Scientist: The target is a GAF domain-containing protein from Cryptococcaceae.

Target sequence: MTVPNTRIIKPLISGDNAPGFEELVEKASRTFGFLNLTILAWRAERGSLVRIYSTHPADYPVGGEKVMPPEAEWLQTVIIGQRPHTLWTADEIKRYYNDANEILAMGAGALLCVPVISEGKTLGALNFINKGYTEKDLKAMQELAPRAVASFEQLREEMDVHKETPVQG

Starting minibinder: VLTAEELQERIAEYANDNADEFDGLSVSEISKIIREYIKELAGEEFAESAKFYYEVQRDEDGKVTKIPFYLSPDKEPRLV

Backbone model:
């Protein structure tokens, strides 16, 4: 008999960045730079996303369980399709995001998102905002993404403590 | 006649007023309840095709405290 083992990921509740992403973030800064960087964890068993890291937590807070339509373009591209989602211009950002004014106010001209994948499964995504990006930058982001796998796996391992054992009758 | 903006505000208010009823529910179950709210306010045909996004916010005990809600067929909320 198999029992689902679920627990609340710490960032779902409040606000501190998940540990273990600092070196990845520093490498992103050196390699292609960003005005803003966030990391989302995909909770496949719940069908939801959690922001677990943010360079600007006042505007992009850590935590919360985010739910979008199954057919949403971002979800189908990044999580299901395991491909980058790319907005290459400020106009594309404005057309895509409901709250684009805050994004554009930081000087955004591109927003690129790459999935983090391990053994064929999507663990989450890295999101990068800057004044602009090139295809070379996107390739570097895709090459960087596998370096996040260990940190995602450590986060999941820390959260695999049993919170509830079913009663067998 | 409700505007799209009024509908979004009414649904968000209703979900937040009843946030404690979502404790222990899956997001699939929560989405289903939210779609029933949309059906009550805007009718079955609109509810069946409605696209919506939400965030389940929780306290330290894991209890649901607030559900920001966005009814936005053409744009995504601040996900990133």
């Amino acid at each position: 008999m198999t029992v689902p083992n679920t627990r609340i990921i710490k960032p779902l509740i409040s606000g501190d960045n998940a540990p273990g992403f600092e070196e990845l973030v520093e490498k992103a800064s050196r390699t292609f730079g960003f005005l803003n960087l966030t990391i989302l964890a995909w909770r496949a068993e719940r069908g939801s996303l959690v922001r677990i890291y943010s360079t600007h937590p006042a505007d992009y807070p850590v935590g919360g369980e985010k739910v979008m339509p199954p057919e949403a373009e971002w979800l189908q591209t990044v999580i299901i399709g395991q491909r980058p989602h790319t907005l290459w211009t400020a106009d594309e950002i404005k057309r895509y995001y409901n709250d684009a004014n805050e994004i554009l106010a930081m000087g955004a001209g591109a927003l690129l998102c790459v999935p983090v994948i391990s053994e064929g499964k999507t663990l989450g995504a890295l999101n990068f905002i800057n004044k602009g990006y090139t295809e070379k930058d996107l390739k570097a982001m895709q090459e960087l993404a596998p370096r996040a796998v260990a940190s995602f796996e450590q986060l999941r391992e820390e959260m695999d403590v049993h919170k509830e054992t079913p009663v067998q009758g | 006649v409700l505007t799209a903006e009024e509908l979004q505000e009414r649904i968000a208010e209703y979900a937040n007023d009843n946030a404690d009823e979502f404790d222990g529910l899956s997001v699939s179950e929560i989405s289903k309840i939210i779609r029933e709210y949309i059906k009550e306010l805007a009718g079955e045909e609109f509810a069946e095709s409605a696209k919506f996004y939400y965030e389940v916010q929780r306290d330290e005990d894991g209890k649901v405290t607030k559900i920001p809600f966005y009814l936005s067929p053409d744009k995504e909320p601040r996900l990133v």

Colleague: All structures and binding changes here are computed predictions, not measurements.

Scientist: The first round swaps V to G at position 27 of the binder. Is that a downgrade?

Colleague: Yes, a large predicted downgrade. V27, in the binder's second helix, rests against target E65 and V67, whereas glycine only grazes R46 and V67. Removing the side chain probably costs a nonpolar contact, and glycine may also loosen the helix. The starting sequence remains the working design.

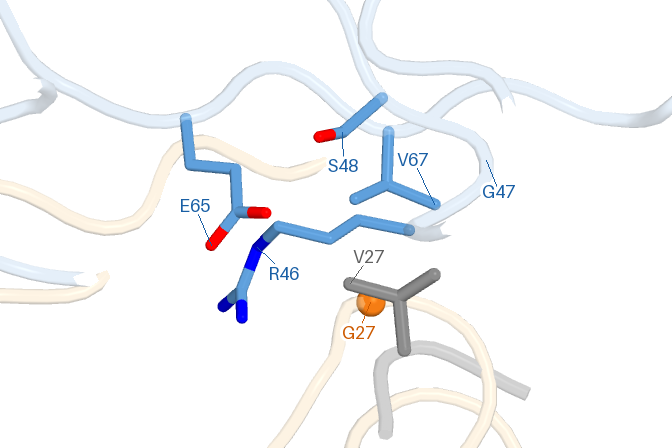
V to G at position 27 near target R46, E65 and V67, with the old side chain gray, the new one orange and target residues blue. Only one of the repeated predictions is pictured each time, with dashes for its possible hydrogen bonds; the discussion ignores those that don't recur across predictions.

Scientist: Were the binder to carry E to Y at position 55 and L to F at position 79, how would it fare?

Colleague: Likely far worse, with no reliable bound arrangement predicted. In the working design, E55 on the binder's first strand forms a salt bridge with target K66, while L79 in its tail nestles against target L40, K66, M68 and W74. Lost charge pairing or crowding could be responsible.

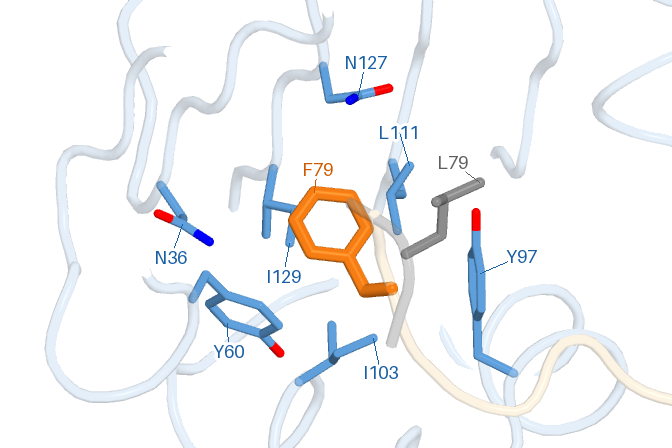
L to F at position 79, with target Y60, Y97, I103 and L111.

Scientist: How would Y to I at position 54, E to Y at position 55 and L to F at position 79 change the interaction?

Colleague: They are predicted to weaken it greatly, again leaving the placement uncertain. Binder Y54 normally lies against target V67, and their backbones hydrogen-bond. Isoleucine suits strands, but it does not rescue the other two swaps.

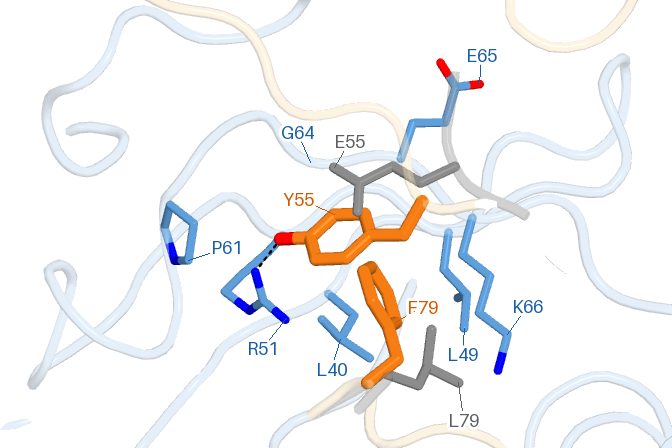
L to F at position 79 and E to Y at position 55, with target L40, R51 and K66.

Scientist: Does the binder lose affinity with K to E at position 51, E to F at position 60 and L to S at position 79?

Colleague: Yes, predicted affinity falls. All three lie in binder loops. E51 gives up lysine's contacts with target P69 and E71, perhaps through charge repulsion, and F60 only brushes target S14. Small, polar S79 touches target Y97 instead of leucine's largely hydrophobic surroundings. The blame can't be assigned to one swap.

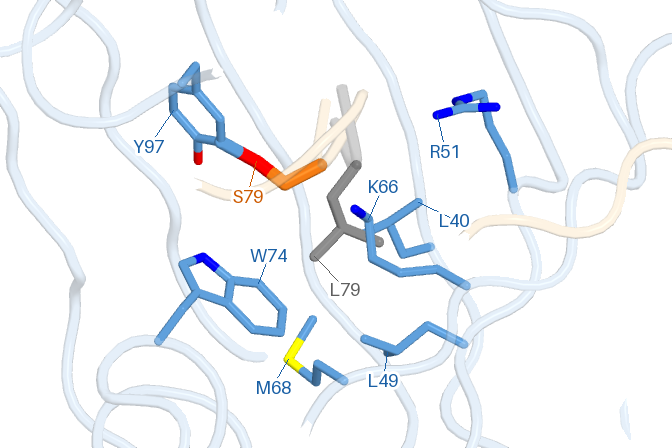
L to S at position 79, with target L40, M68, W74 and Y97.

Scientist: Classify the effect of Y to R at position 54: is binding increased, decreased or unchanged?

Colleague: Sharply decreased in the prediction, which finds no convincing way to dock the binder. Arginine could in principle keep the backbone bond to target V67, so I suspect the aromatic ring matters, either for covering that valine or for supporting the binder's fold.

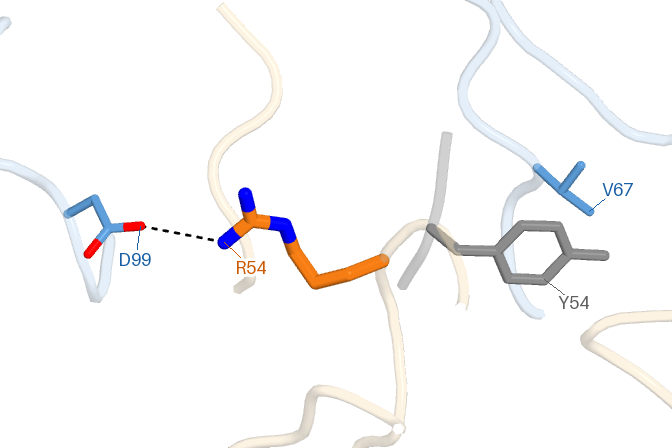
Y to R at position 54, with target V67 and D99.

Scientist: Should L to D at position 25, R to P at position 58 and R to E at position 78 count as a downgrade?

Colleague: Yes, a severe one in the model, with no trustworthy complex. Binder L25, in a loop, has no consistent target contact, but R58 forms a salt bridge with target E65, and R78 with target D99 and E102. Proline may disrupt the first strand, and glutamate in the tail would face like charges.

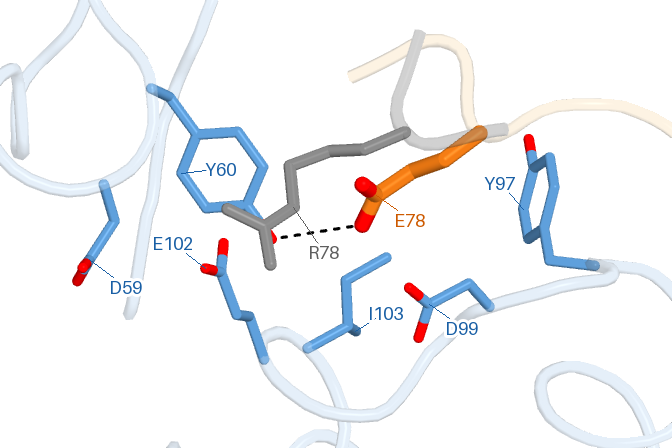
R to E at position 78, with target Y60, D99 and E102.

Scientist: How would the binder fare with L to N at position 25, K to H at position 51 and L to F at position 79?

Colleague: Likely far worse, and its position on the target is unresolved. Every variant with F79 has behaved this way, suggesting the ring fits poorly where leucine meets target L40 and M68. It never appears alone, though, so that remains a suspicion.

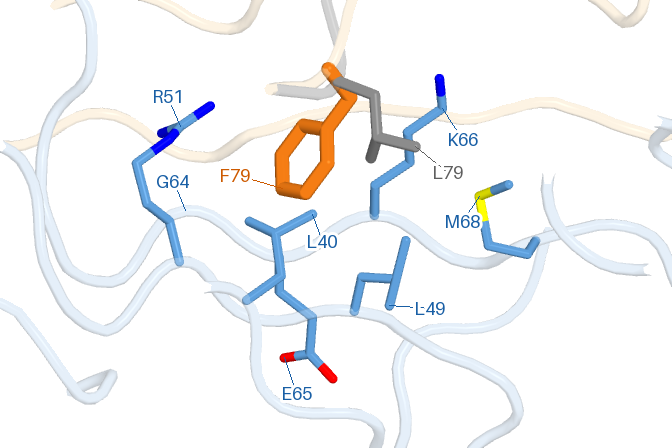
L to F at position 79, with target L40, K66 and M68.

Scientist: What would L to Y at position 25 and S to D at position 31 do to the interaction?

Colleague: They would weaken it, the model says. Neither residue at binder position 25 holds on to the target, and D31, in the second helix, loses only serine's faint touch on target V67. The contacts explain little here. The working design is still the starting one.

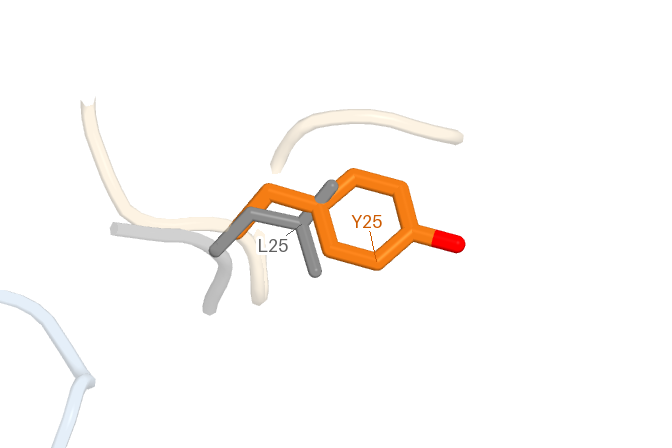
L to Y at position 25, with the old binder overlaid on the new pose and no target residue close enough to draw.

Scientist: Does Y to V at position 70 cost affinity?

Colleague: No, it gains predicted affinity. On the binder's second strand, tyrosine only skims target N98, while valine settles against it. A compact, strand-favoring side chain may allow a closer fit, even though binder K75 loses its contacts with target Y96, Y97 and N98. The working design now carries V70.

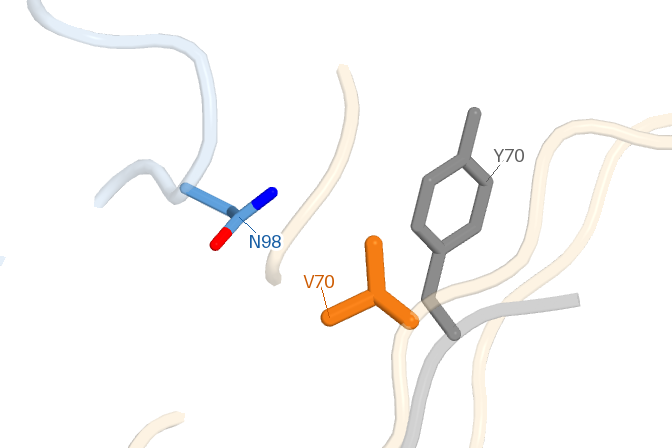
Y to V at position 70, with target N98.

Scientist: Is binding increased, decreased or unchanged by E to D at position 76?

Colleague: Decreased, as computed. In the working design, E76 in the binder's tail makes only glancing contact with target Y96. The shorter aspartate leans on Y96 and hydrogen-bonds to it, so the local contacts don't account for the loss.

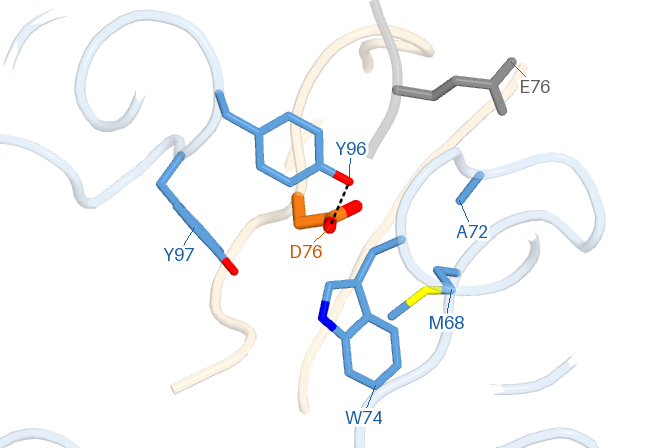
E to D at position 76 near target Y96 and Y97, with the old binder overlaid on the new pose.

Scientist: Is V to Y at position 70, with V to Q at position 80, a step down?

Colleague: Yes, a predicted step down, and the binder shifts on the target. Restoring Y70 loosens the contact with target N98. Terminal V80 sits against target Y60, Y97 and I103, while polar glutamine lies against N127 instead. Leaving that hydrophobic patch may hurt, but the reversal at position 70 could explain the loss alone.

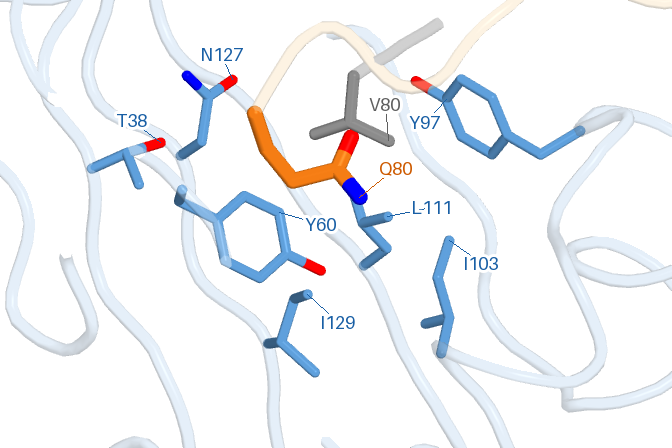
V to Q at position 80, with target Y60, Y97, I103 and N127.

Scientist: Were the binder to carry K to H at position 51 and V to N at position 80, how would it compare?

Colleague: Likely on par. H51 keeps the contacts with target P69 and E71 and adds a hydrogen bond to E71. N80 retains target Y60 but loses Y97 and I103. Gains and losses may cancel, or both swaps may be mild. The working design stays as it is.

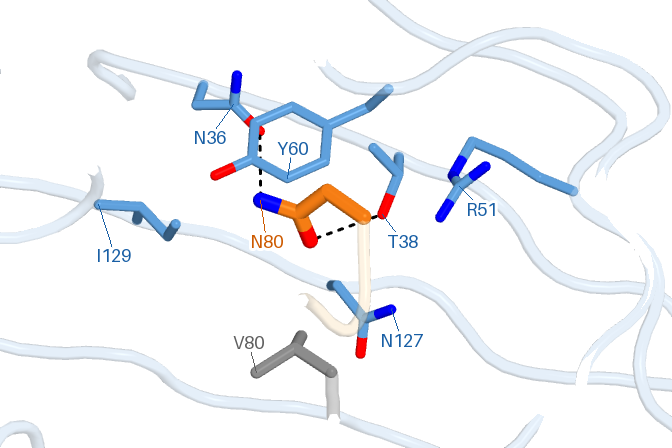
V to N at position 80 near target R51 and Y60, with the old binder overlaid on the new pose.

Scientist: How would D to E at position 61 and E to R at position 76 alter the interaction?

Colleague: They are expected to weaken it. Binder E61, in a loop, loses aspartate's light touch on target I8 and K10. R76 lies against target R95 and Y96 and hydrogen-bonds to the R95 backbone. Adjacent positive charges might offset that, though charge cannot explain the earlier loss with aspartate.

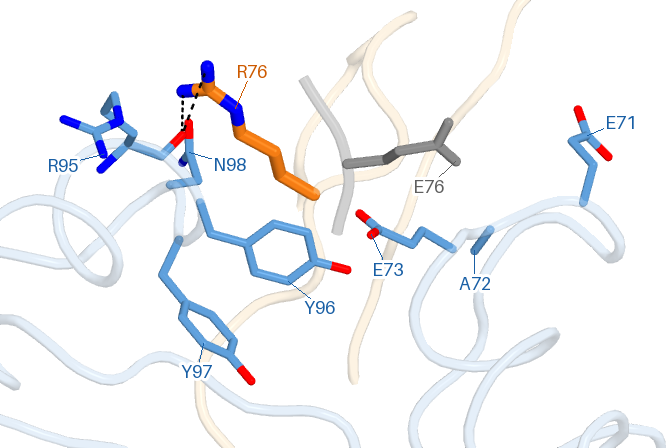
E to R at position 76, with target R95 and Y96.

Scientist: Is affinity lost with E to N at position 55, K to R at position 75 and E to W at position 76?

Colleague: Yes, predicted affinity drops. Binder R75 and W76 gain extensive contact around target Y96 and Y97, and the tryptophan also covers target M68, P69 and A72. But the binder shifts, and its Y53 loses those same three partners. N55 also forfeits the salt bridge that E55 makes with target R51 in the working design. The new contacts seem to come at the expense of existing ones.

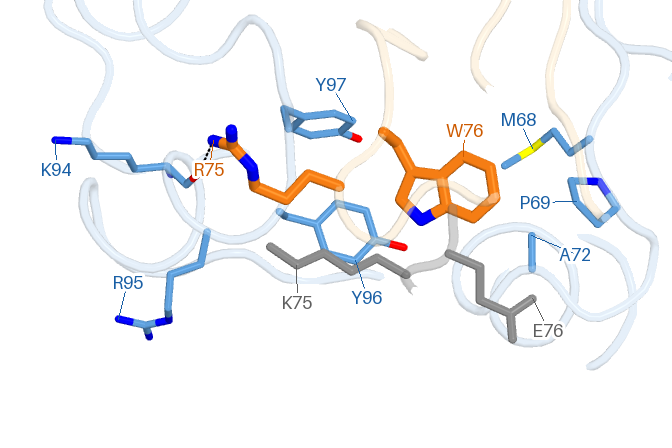
E to W at position 76 and K to R at position 75 near target M68, P69, A72 and Y96, with the old binder overlaid on the new pose.

Scientist: How would you classify K to Q at position 75?

Colleague: Predicted binding is greatly decreased. Binder K75 has no lasting target contact in the working design, and glutamine adds a hydrogen bond to the backbone of target Y96. Elsewhere, binder K51 slips off target E71, and binder E55 off target G64. Those changes hardly explain so large a drop.

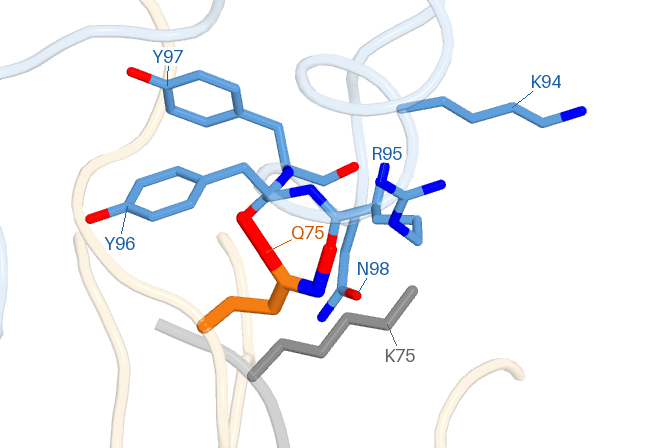
K to Q at position 75, with target R95, Y96 and N98.

Scientist: Should we consider Y to A at position 53, Q to N at position 57 and D to Y at position 61 a downgrade?

Colleague: No, a predicted upgrade. On the binder's first strand, A53 keeps target M68 but releases P69 and A72, and N57 only brushes target P61. Binder Y61 finds no stable partner. Meanwhile, binder P77 reaches target P69, and binder R78 meets target Y96 and Y97. Removing the ring at position 53 may make room for the tail, though no swap is isolated. All three join the working design.

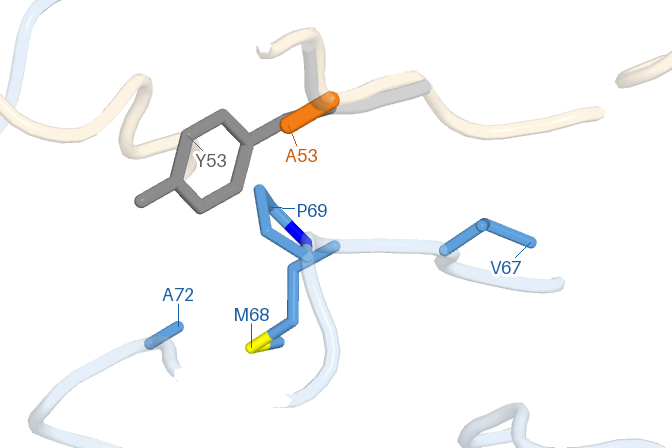
Y to A at position 53, with target M68, P69 and A72.

Scientist: How would the binder fare with P to G at position 77 and R to F at position 78?

Colleague: Likely better. Binder P77 rests on target P69, whereas G77 hydrogen-bonds, backbone to backbone, with target Y96 and N98. Glycine's flexibility and free amide hydrogen plausibly permit this. F78 gives up arginine's current salt bridge with target E73, lies against target D99 and bonds to target K66 through its backbone. Farther away, binder E29 gains a salt bridge with target R7. Both swaps are kept, and they share the credit.

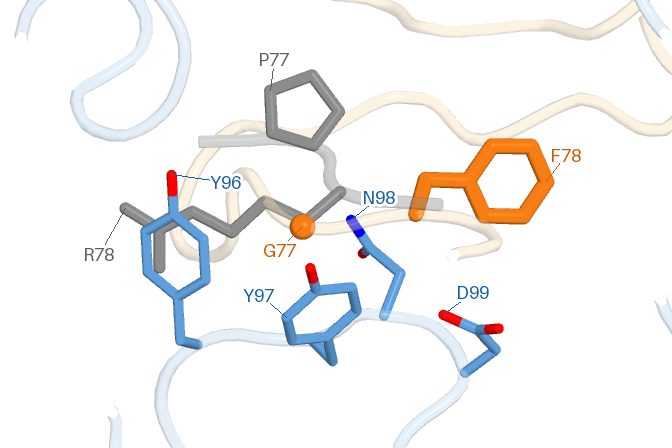
R to F at position 78 and P to G at position 77 near target Y96, N98 and D99, with the old binder overlaid on the new pose.

Scientist: Which design is best overall?

Colleague: That one, carrying A53, N57, Y61, V70, G77 and F78. It is predicted to bind far better than the start, with a confidently modelled interface.

Final sequence: VLTAEELQERIAEYANDNADEFDGLSVSEISKIIREYIKELAGEEFAESAKFAYEVNRDEYGKVTKIPFVLSPDKEGFLV

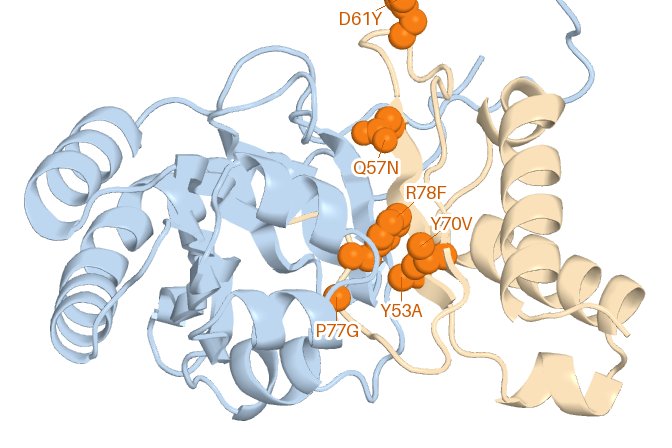
The whole final complex, with the target pale blue, the binder pale orange and side chains that differ from the start as orange spheres.

Scientist: So what does this target want from a binder?

Colleague: The predictions favor backbone pairing in two regions. Binder Y54 and V56 pair with the target strand at V67 and E65, supported by the tyrosine ring, nonpolar V27 and acidic E55 near target R51. The binder's tail then follows the target from K94 to D99, with K75, E76 and a flexible G77. Compact V70 suits target N98, and small A53 and aromatic F78 are favored alongside their companion swaps.

At the tip, L79 and V80 offer aliphatic side chains near target Y60, with V80 also reaching Y97, L111 and I129, although N80 is tolerated together with H51.

The predictions argue against glycine at binder position 27, arginine at 54, glutamine at 75 and aspartate at 76. Less certainly, since they appear only in combinations, they disfavor replacing E55 or L79, proline at 58, glutamate at 78, and arginine or tryptophan at 76. Extra contacts alone are a poor guide, since several variants add them and still lose predicted affinity.